The starting design was an antibody Fv against the lipoyl-binding domain of glycine cleavage system H protein from Gloeobacter violaceus.

Target sequence: TVVVGVTSYAVDQLGDIVFVSLPEEGDRINRGDSFGSIESVKAVEELYAPLSGTVLSVNTVAVEDPALIGSDPYGDGWLIKVR

Starting design: VH: EVQLVESGGGLVQPGGSLRLSCAASGFDLGIFWMNWVRQAPGKGLEWVGEIKNEQNSYTTHYAESVKGRFTISRDDSKNSLYLQMNSLKTEDTAVYYCARQDFADFIFVFDDGEAPPWGQGTTVTVSS VL: DIVMTQTPLSLSVTPGQPASISCKSSQSLTYGKRHTFLNWVLQKPGQSPQRLIYEASYRDSGVPDRFSGSGSGTDFTLKISRVEAEDVGVYYCMQTRLPKTFGQGTKLEIK

Computed backbone of the complex, before any changes:
Amino acid sequence: TVVVGVTSYAVDQLGDIVFVSLPEEGDRINRGDSFGSIESVKAVEELYAPLSGTVLSVNTVAVEDPALIGSDPYGDGWLIKVR
Amino acid sequence: EVQLVESGGGLVQPGGSLRLSCAASGFDLGIFWMNWVRQAPGKGLEWVGEIKNEQNSYTTHYAESVKGRFTISRDDSKNSLYLQMNSLKTEDTAVYYCARQDFADFIFVFDDGEAPPWGQGTTVTVSS
Amino acid sequence: DIVMTQTPLSLSVTPGQPASISCKSSQSLTYGKRHTFLNWVLQKPGQSPQRLIYEASYRDSGVPDRFSGSGSGTDFTLKISRVEAEDVGVYYCMQTRLPKTFGQGTKLEIK
């Protein structure tokens, strides 16, 4: 099982994060394809899958409060768990 | 379990060449960027270079001390990383480690419950 | 190249007492508001290096909470709130801008 999220570098590039769209538990993702999107006040960016696998869990707290992704990207701001 | 194992070290004369291998097991090497780090006897750690993944065109970067002499490559189908060392000098004598880098520029991938792995190292001695 | 300077280079600590290691960089390692190009690495005797802290203050999985990292700009600190026998080894700061460079190392010993 791996945890996937955006880096603090990405947070700096994006700015204030206001929305995130993520897959659902049980969805399959394929390396190189979009698995979701992330929106800041400046931009909307696609989230590209770094690996292929099945989504085991989705961070619904971050979906409900996207600012968490910007404030704690490596802790509570994770996005999905795969495999 | 996640593991990296280096091999190919040995004794070589100045001016010679040597190729090191780093075999990954327990994870897909193709996901990650990888680094080589070396440690001369009794000395500290020195970064040698990095290689990015396929999504980032396998771009490489090197420390100035090895640029032009060392080449990092990878074969993701064999789950292996390589360091080709040419024009070796006595100052290249060191233990060479491969290490996984969990961060790309935009996305991270962490193994749950695991620190990023380093190999056990392989010793290169450059001596007449 | 960015020069990383650690102090002290050697540290002898009574078990249960705190330890503090300073790392200074020749250029700022702060990018934007969040990203910091600094990691801490420990090499225990006879072992391979292992990352302890990434981006100045984030502990890797499995690293005890008695370890904490802090700092920004050019000044960084690793603290151990209560040193244990298993903490002996050489601690390196490493900056992750290109080319990556390490500090000289700080050898931690038990008094």

Binder residues carry H: (heavy) or L: (light), target residues have no prefix, and numbering runs sequentially along each chain. All structures were computed, so every binding effect is a prediction rather than a measurement.

CDR-H3 lay along the target's first strand, making backbone hydrogen bonds to Thr1, Val3, Gly5 and Thr7, with H:Phe106 and H:Phe108 against largely nonpolar surface. CDR-L1 met the helix around Ser8, Tyr9 and Asp12, and CDR-L2 covered Tyr74. H:Asp28 formed a salt bridge with Arg31.

## Mutant 1

Introduced into the starting design, H:Q55L produced a predicted gain in binding. In CDR-H2, glutamine had hydrogen-bonded to the Ala49 backbone, whereas leucine rested against Arg31. Nonpolar contact with arginine's long side chain may have been worth more than that bond. This mutant became the running best.

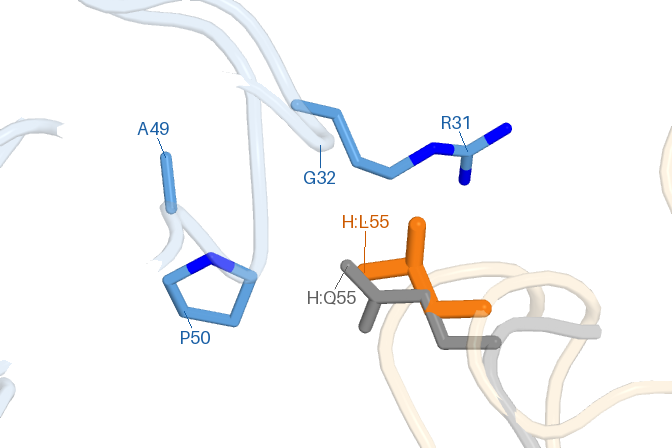
H:Q55L, with the old side chain gray, the new one orange, and target residues Arg31, Gly32, Ala49 and Pro50 blue. Each close-up shows one of several predicted models, with close polar atoms joined by dashes; only those that persist from model to model count as bonds in the text.

## Mutant 2

For L:F37Y, predicted affinity was similar to the running best's. This CDR-L1 ring had packed against Tyr9 but only grazed it as tyrosine. H:Phe106 meanwhile traded Val6 and Glu45 for Gln13. The hydroxyl brought no evident benefit and was not kept.

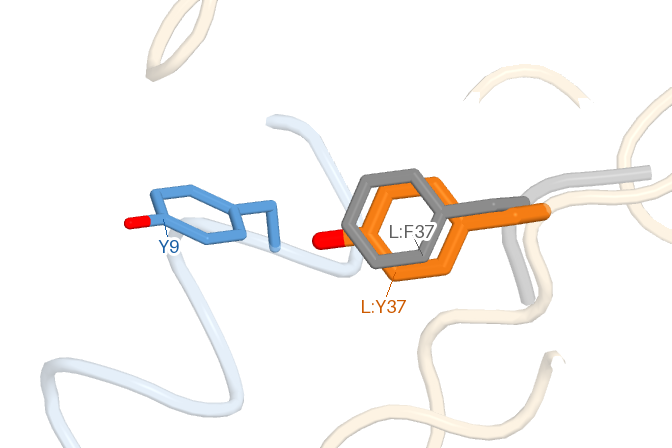
L:F37Y with target Tyr9.

## Mutant 3

Modeled together, H:D105G, H:I107L, H:D112E and L:R34H appeared to impair binding. In CDR-H3, H:Gly105 kept the backbone bond to Thr7, H:Leu107 left Pro50 for Val6 and Phe35, and H:Glu112 added a salt bridge to Lys81. In CDR-L1, L:His34 gave up Gly70 and Ser71 for Val11 and a further bond to Asp12.

Elsewhere, H:Phe106 lost Val6 and H:Phe110 lost Tyr74. Poorer aromatic packing may have outweighed the gains, but no single swap could be blamed. The set was dropped.

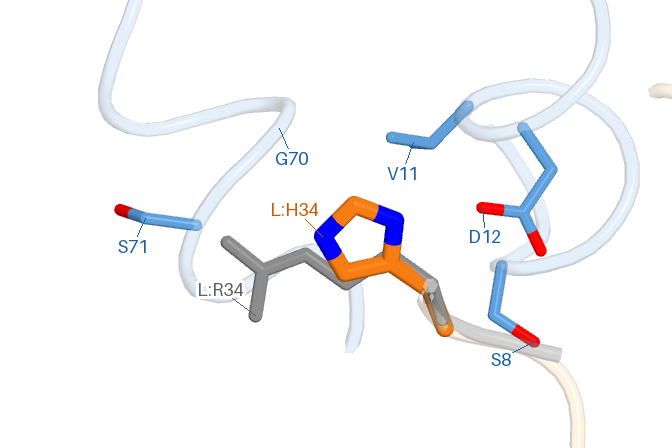
L:R34H with target Ser8, Val11, Asp12, Gly70 and Ser71.

## Mutant 4

With H:F32Y, H:D105G, H:I107L and L:R34H in place, predicted binding rose. H:Tyr32 in CDR-H1 brushed Val2, where phenylalanine had made no lasting contact. H:Gly105 still bonded to Thr7, and H:Leu107 added Val6 while retaining Pro50. L:His34 sat against Val11 and Asp12.

The aromatic contacts lost in mutant 3 survived here, which might explain why such similar sets diverged. All four swaps entered the running best, with credit belonging to the combination.

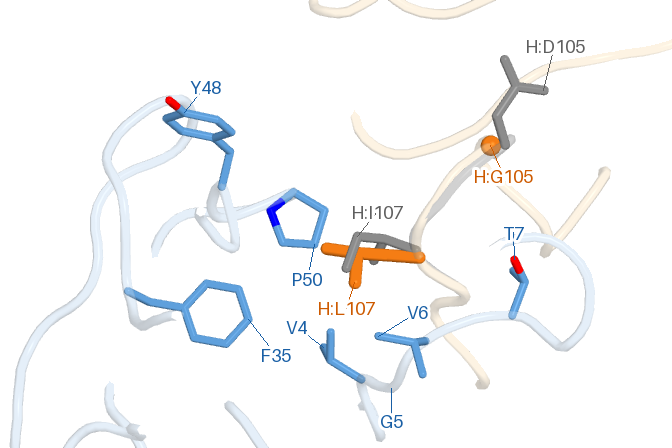
H:I107L and H:D105G with target residues including Val6, Thr7, Phe35 and Pro50.

## Mutant 5

Added to the running best, H:A104G, H:F108Y, H:D111E and H:D112E produced no net change in computed binding. H:Tyr108 kept its strand contacts and bonded to the Pro73 backbone, while H:Glu112 reached Lys81. The other two positions stayed peripheral, and H:Phe103 lost Tyr74. The new polar contacts may only have repaid the cost of shedding water. None was kept.

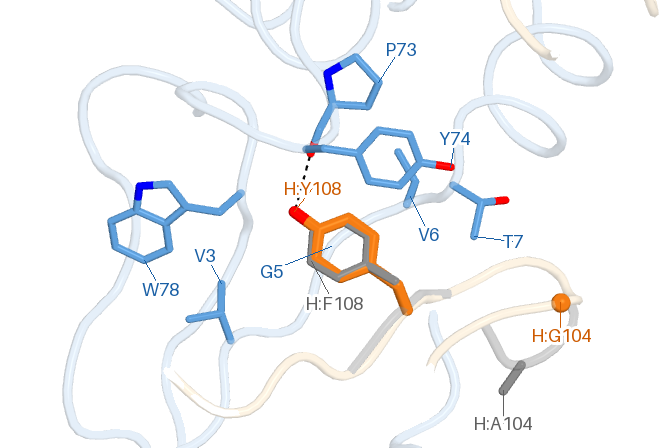
H:F108Y and H:A104G with target residues including Gly5, Pro73 and Tyr74.

## Mutant 6

The mutant carrying H:F108Y, L:T30S, L:H34G and L:H35Y had lower predicted affinity than the running best. H:Tyr108 again bonded to Pro73, and L:Ser30, like threonine, stayed off the target. L:Gly34 and L:Tyr35 lacked the histidines' backbone bonds to Asp12, and L:Tyr35 also lost the hydrogen bond to Ser8. A looser hold on the helix seemed the likely cost, although H:Asp112 released Thr1 too. The set was discarded.

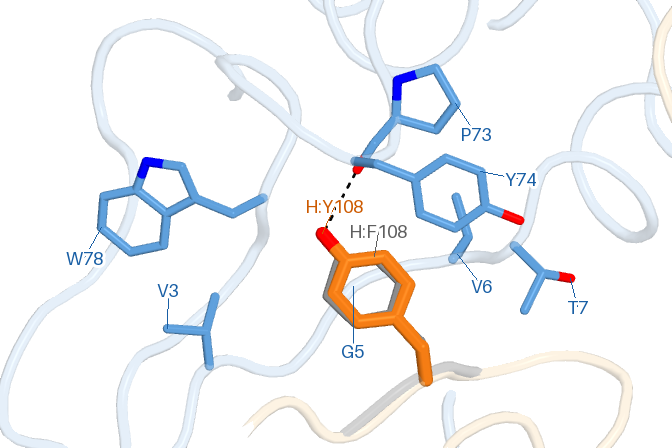
H:F108Y with target residues including Val3, Pro73 and Tyr74.

## Mutant 7

H:D112E, modeled alone, appeared to leave binding unaffected. The longer glutamate preserved the backbone bond to Thr1, lay against Val3 and paired with Lys81. Water competes strongly with surface salt bridges, which could explain the lack of benefit. Aspartate stayed.

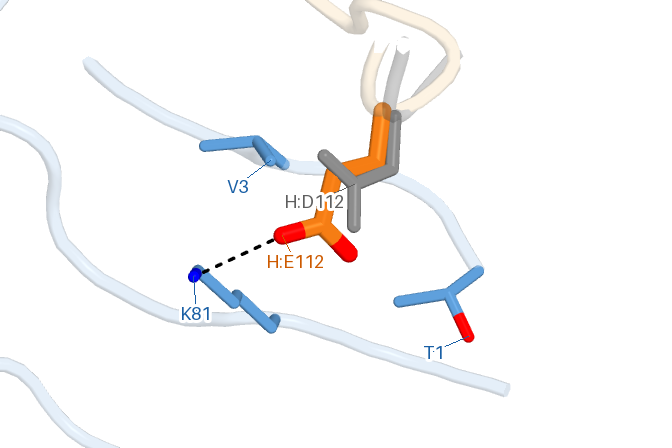
H:D112E with target Thr1, Val3 and Lys81.

## Mutant 8

With L:F37Y in the current running best, predicted binding stayed level. Phenylalanine had no stable contact in this background, and tyrosine only skimmed Tyr9. Arg31 switched its salt bridge from H:Asp28 to H:Glu54, apparently an even exchange. The swap was set aside.

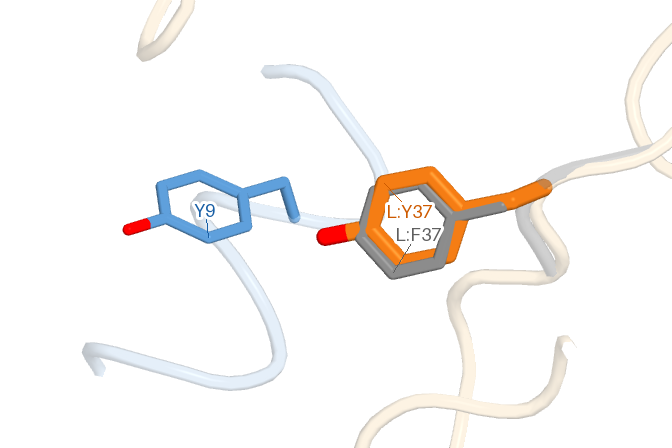
L:F37Y with target Tyr9.

## Mutant 9

Introduced into the running best, H:A104L produced a gain in predicted binding. Alanine at this CDR-H3 position had no persistent contact, and leucine only just reached Pro50, so the contacts did not explain the gain. The larger side chain may have steadied the loop. It was carried forward.

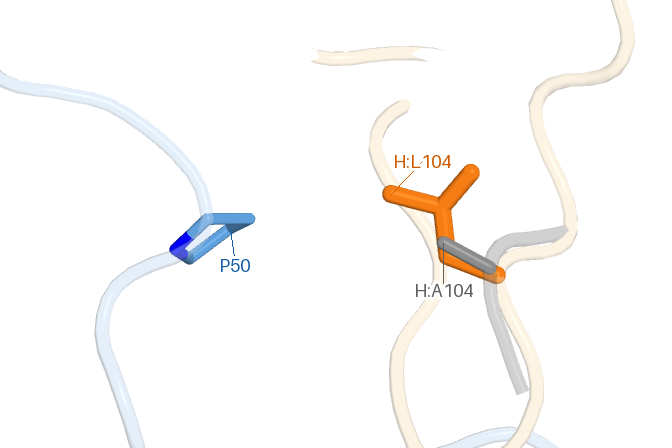
H:A104L with target Pro50.

## Mutant 10

For H:I31Q, H:G105S, H:V109W and L:Y31V together, predicted affinity was far lower. H:Val109 had fitted against Val2 and Pro50. Tryptophan instead took up the Gly5 backbone bond and much of the surface H:Phe108 had used, while H:Leu107 bonded to Thr7. The pose shifted, suggesting that CDR-H3 had slipped by one residue.

H:Gln31, H:Ser105 and L:Val31 retained only faint contact with Leu51, Thr7 and Asp12, respectively. Tryptophan's bulk was a plausible cause, though never isolated. The set was dropped.

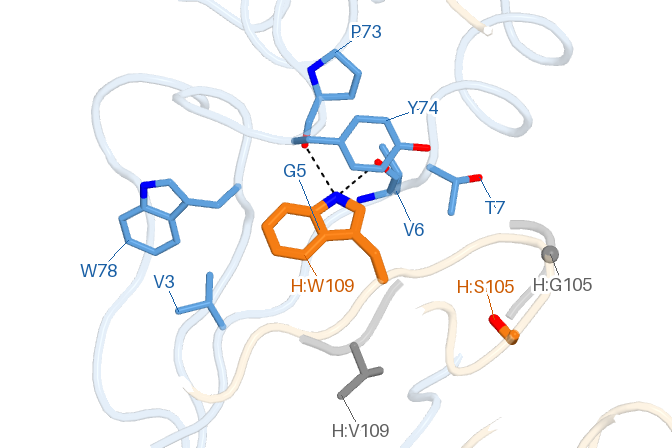
H:V109W and H:G105S with target residues including Gly5, Thr7, Tyr74 and Trp78.

## Mutant 11

The next model combined H:F110Y, H:D112Q, L:F37L and L:Y54G, which appeared to impair binding slightly. H:Tyr110 held its backbone bond to Val3 but left Tyr74, and H:Gln112 lost the Thr1 bond. The light-chain swaps removed rings that had touched Tyr9 and Tyr74. Thinner cover over those tyrosines may have contributed, and none was retained.

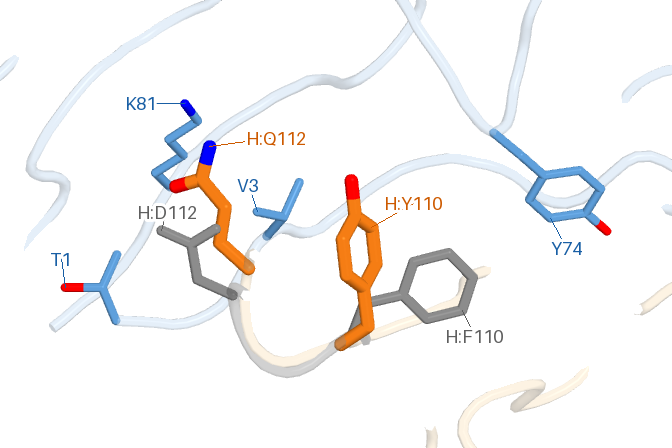
H:F110Y and H:D112Q with target Thr1, Val3, Tyr74 and Lys81.

## Mutant 12

With H:G30Y, H:Y32F, L:Y31N and L:E55Y in place, computed binding stayed level. H:Tyr30 added packing against Arg31 and Leu51 and a bond to the Ser52 backbone, while H:Phe32 withdrew from Val2. L:Asn31 lost the packing against Tyr9 and Asp12, and L:Tyr55 lacked glutamate's bonds to Ser8 and Tyr74. Gains and losses perhaps canceled, and the running best stood.

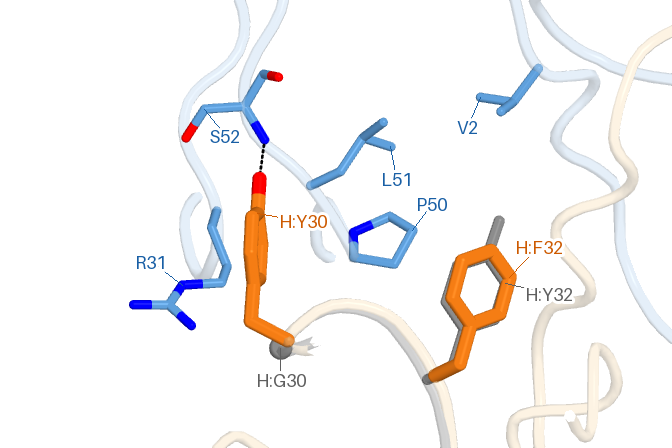
H:G30Y and H:Y32F with target Val2, Arg31, Pro50, Leu51 and Ser52.

## Mutant 13

Introduced alone, H:G105S produced no net change in predicted binding. Serine kept the Thr7 bond, which used the binder's backbone and so needed no particular side chain. This swap by itself was therefore unlikely to explain mutant 10. Glycine remained.

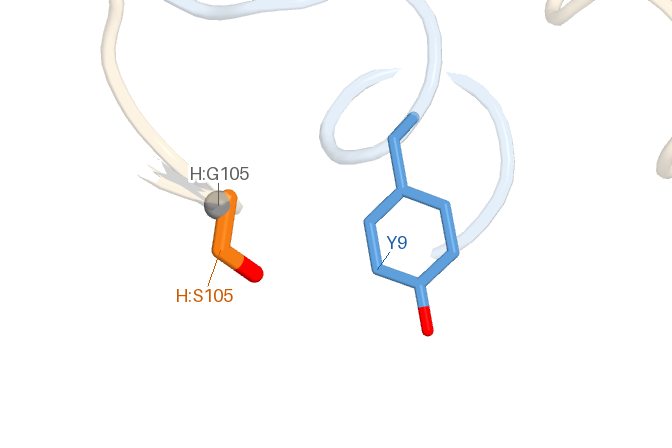
H:G105S with target Tyr9.

## Mutant 14

The framework mutant L:Y54I had predicted affinity similar to the running best's. Isoleucine lost tyrosine's contact with Tyr74, while elsewhere H:Asp112 gained a salt bridge and H:Asp28 lost one. The ring seemed dispensable, but the swap was not adopted.

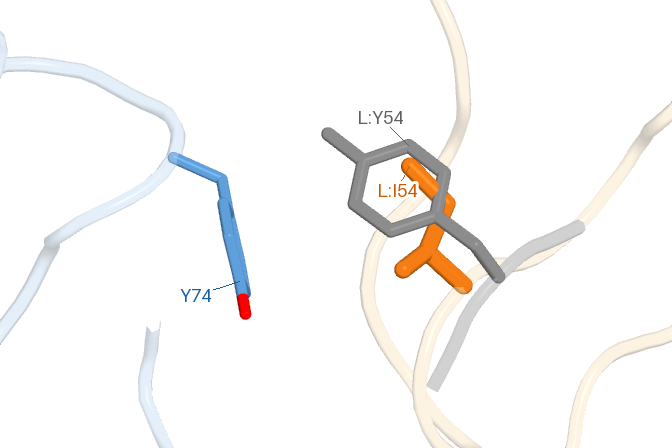
L:Y54I with target Tyr74.

## Mutant 15

Modeled again, now alongside H:Leu104, H:D112E appeared to leave binding unchanged. Glutamate kept Thr1 and added Val3 and Lys81, while L:Phe37 lost Tyr9. The salt bridge again brought no evident advantage, so aspartate stayed.

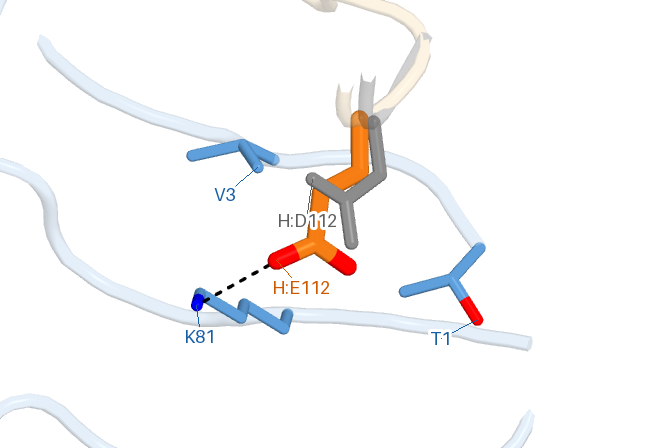
H:D112E with target Thr1, Val3 and Lys81.

## Mutant 16

With H:Y32W in place, predicted binding held level. Tryptophan pressed against Val2, which tyrosine had only brushed, but H:Asp28 lost Arg31, H:Phe106 lost Ile38 and H:Leu107 lost Phe35. These losses may have offset the closer fit, and tyrosine was kept.

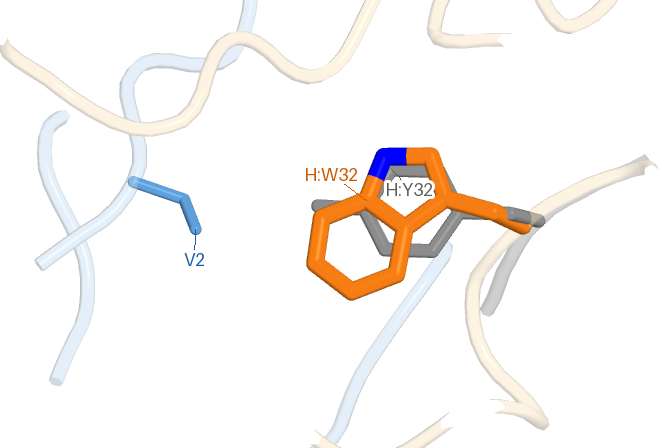
H:Y32W with target Val2.

## The overall best

Mutant 9 ranked highest, with predicted binding far better than the start's. It carried H:F32Y, H:Q55L, H:A104L, H:D105G, H:I107L and L:R34H.

Final design: VH: EVQLVESGGGLVQPGGSLRLSCAASGFDLGIYWMNWVRQAPGKGLEWVGEIKNELNSYTTHYAESVKGRFTISRDDSKNSLYLQMNSLKTEDTAVYYCARQDFLGFLFVFDDGEAPPWGQGTTVTVSS VL: DIVMTQTPLSLSVTPGQPASISCKSSQSLTYGKHHTFLNWVLQKPGQSPQRLIYEASYRDSGVPDRFSGSGSGTDFTLKISRVEAEDVGVYYCMQTRLPKTFGQGTKLEIK

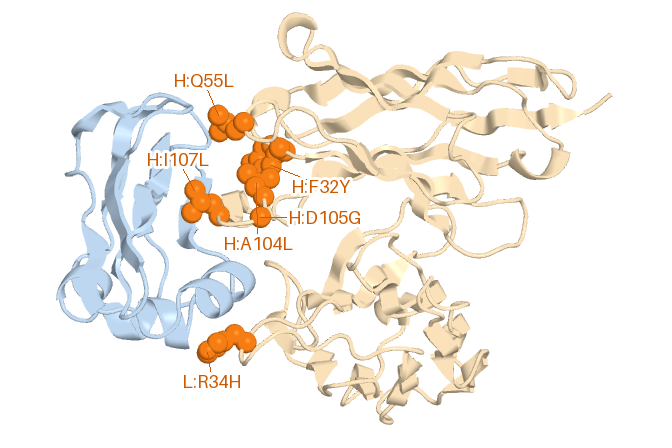
The final complex, with the target pale blue, the binder pale orange and side chains that differ from the start as orange spheres.

## What the predictions favored

The predictions favored a CDR-H3 paired with the target backbone from Thr1 to Thr7, with aromatic rings at H:106, H:108 and H:110 and aliphatic side chains at H:107 and H:109. Leucines at H:55 and H:104 each helped as single swaps, and H:105 accepted glycine or serine. On the light chain, the favored arrangement held L:Tyr31, L:His34 and L:His35 against the helix, with hydrogen bonds to Ser8 and Asp12.

Extra polar contacts to Lys81 or Pro73 showed no predicted benefit. The combinations to avoid were those that put bulk at H:109 and shifted the strand pairing, loosened CDR-L1 from Asp12, or stripped packing from Tyr9 and Tyr74 together.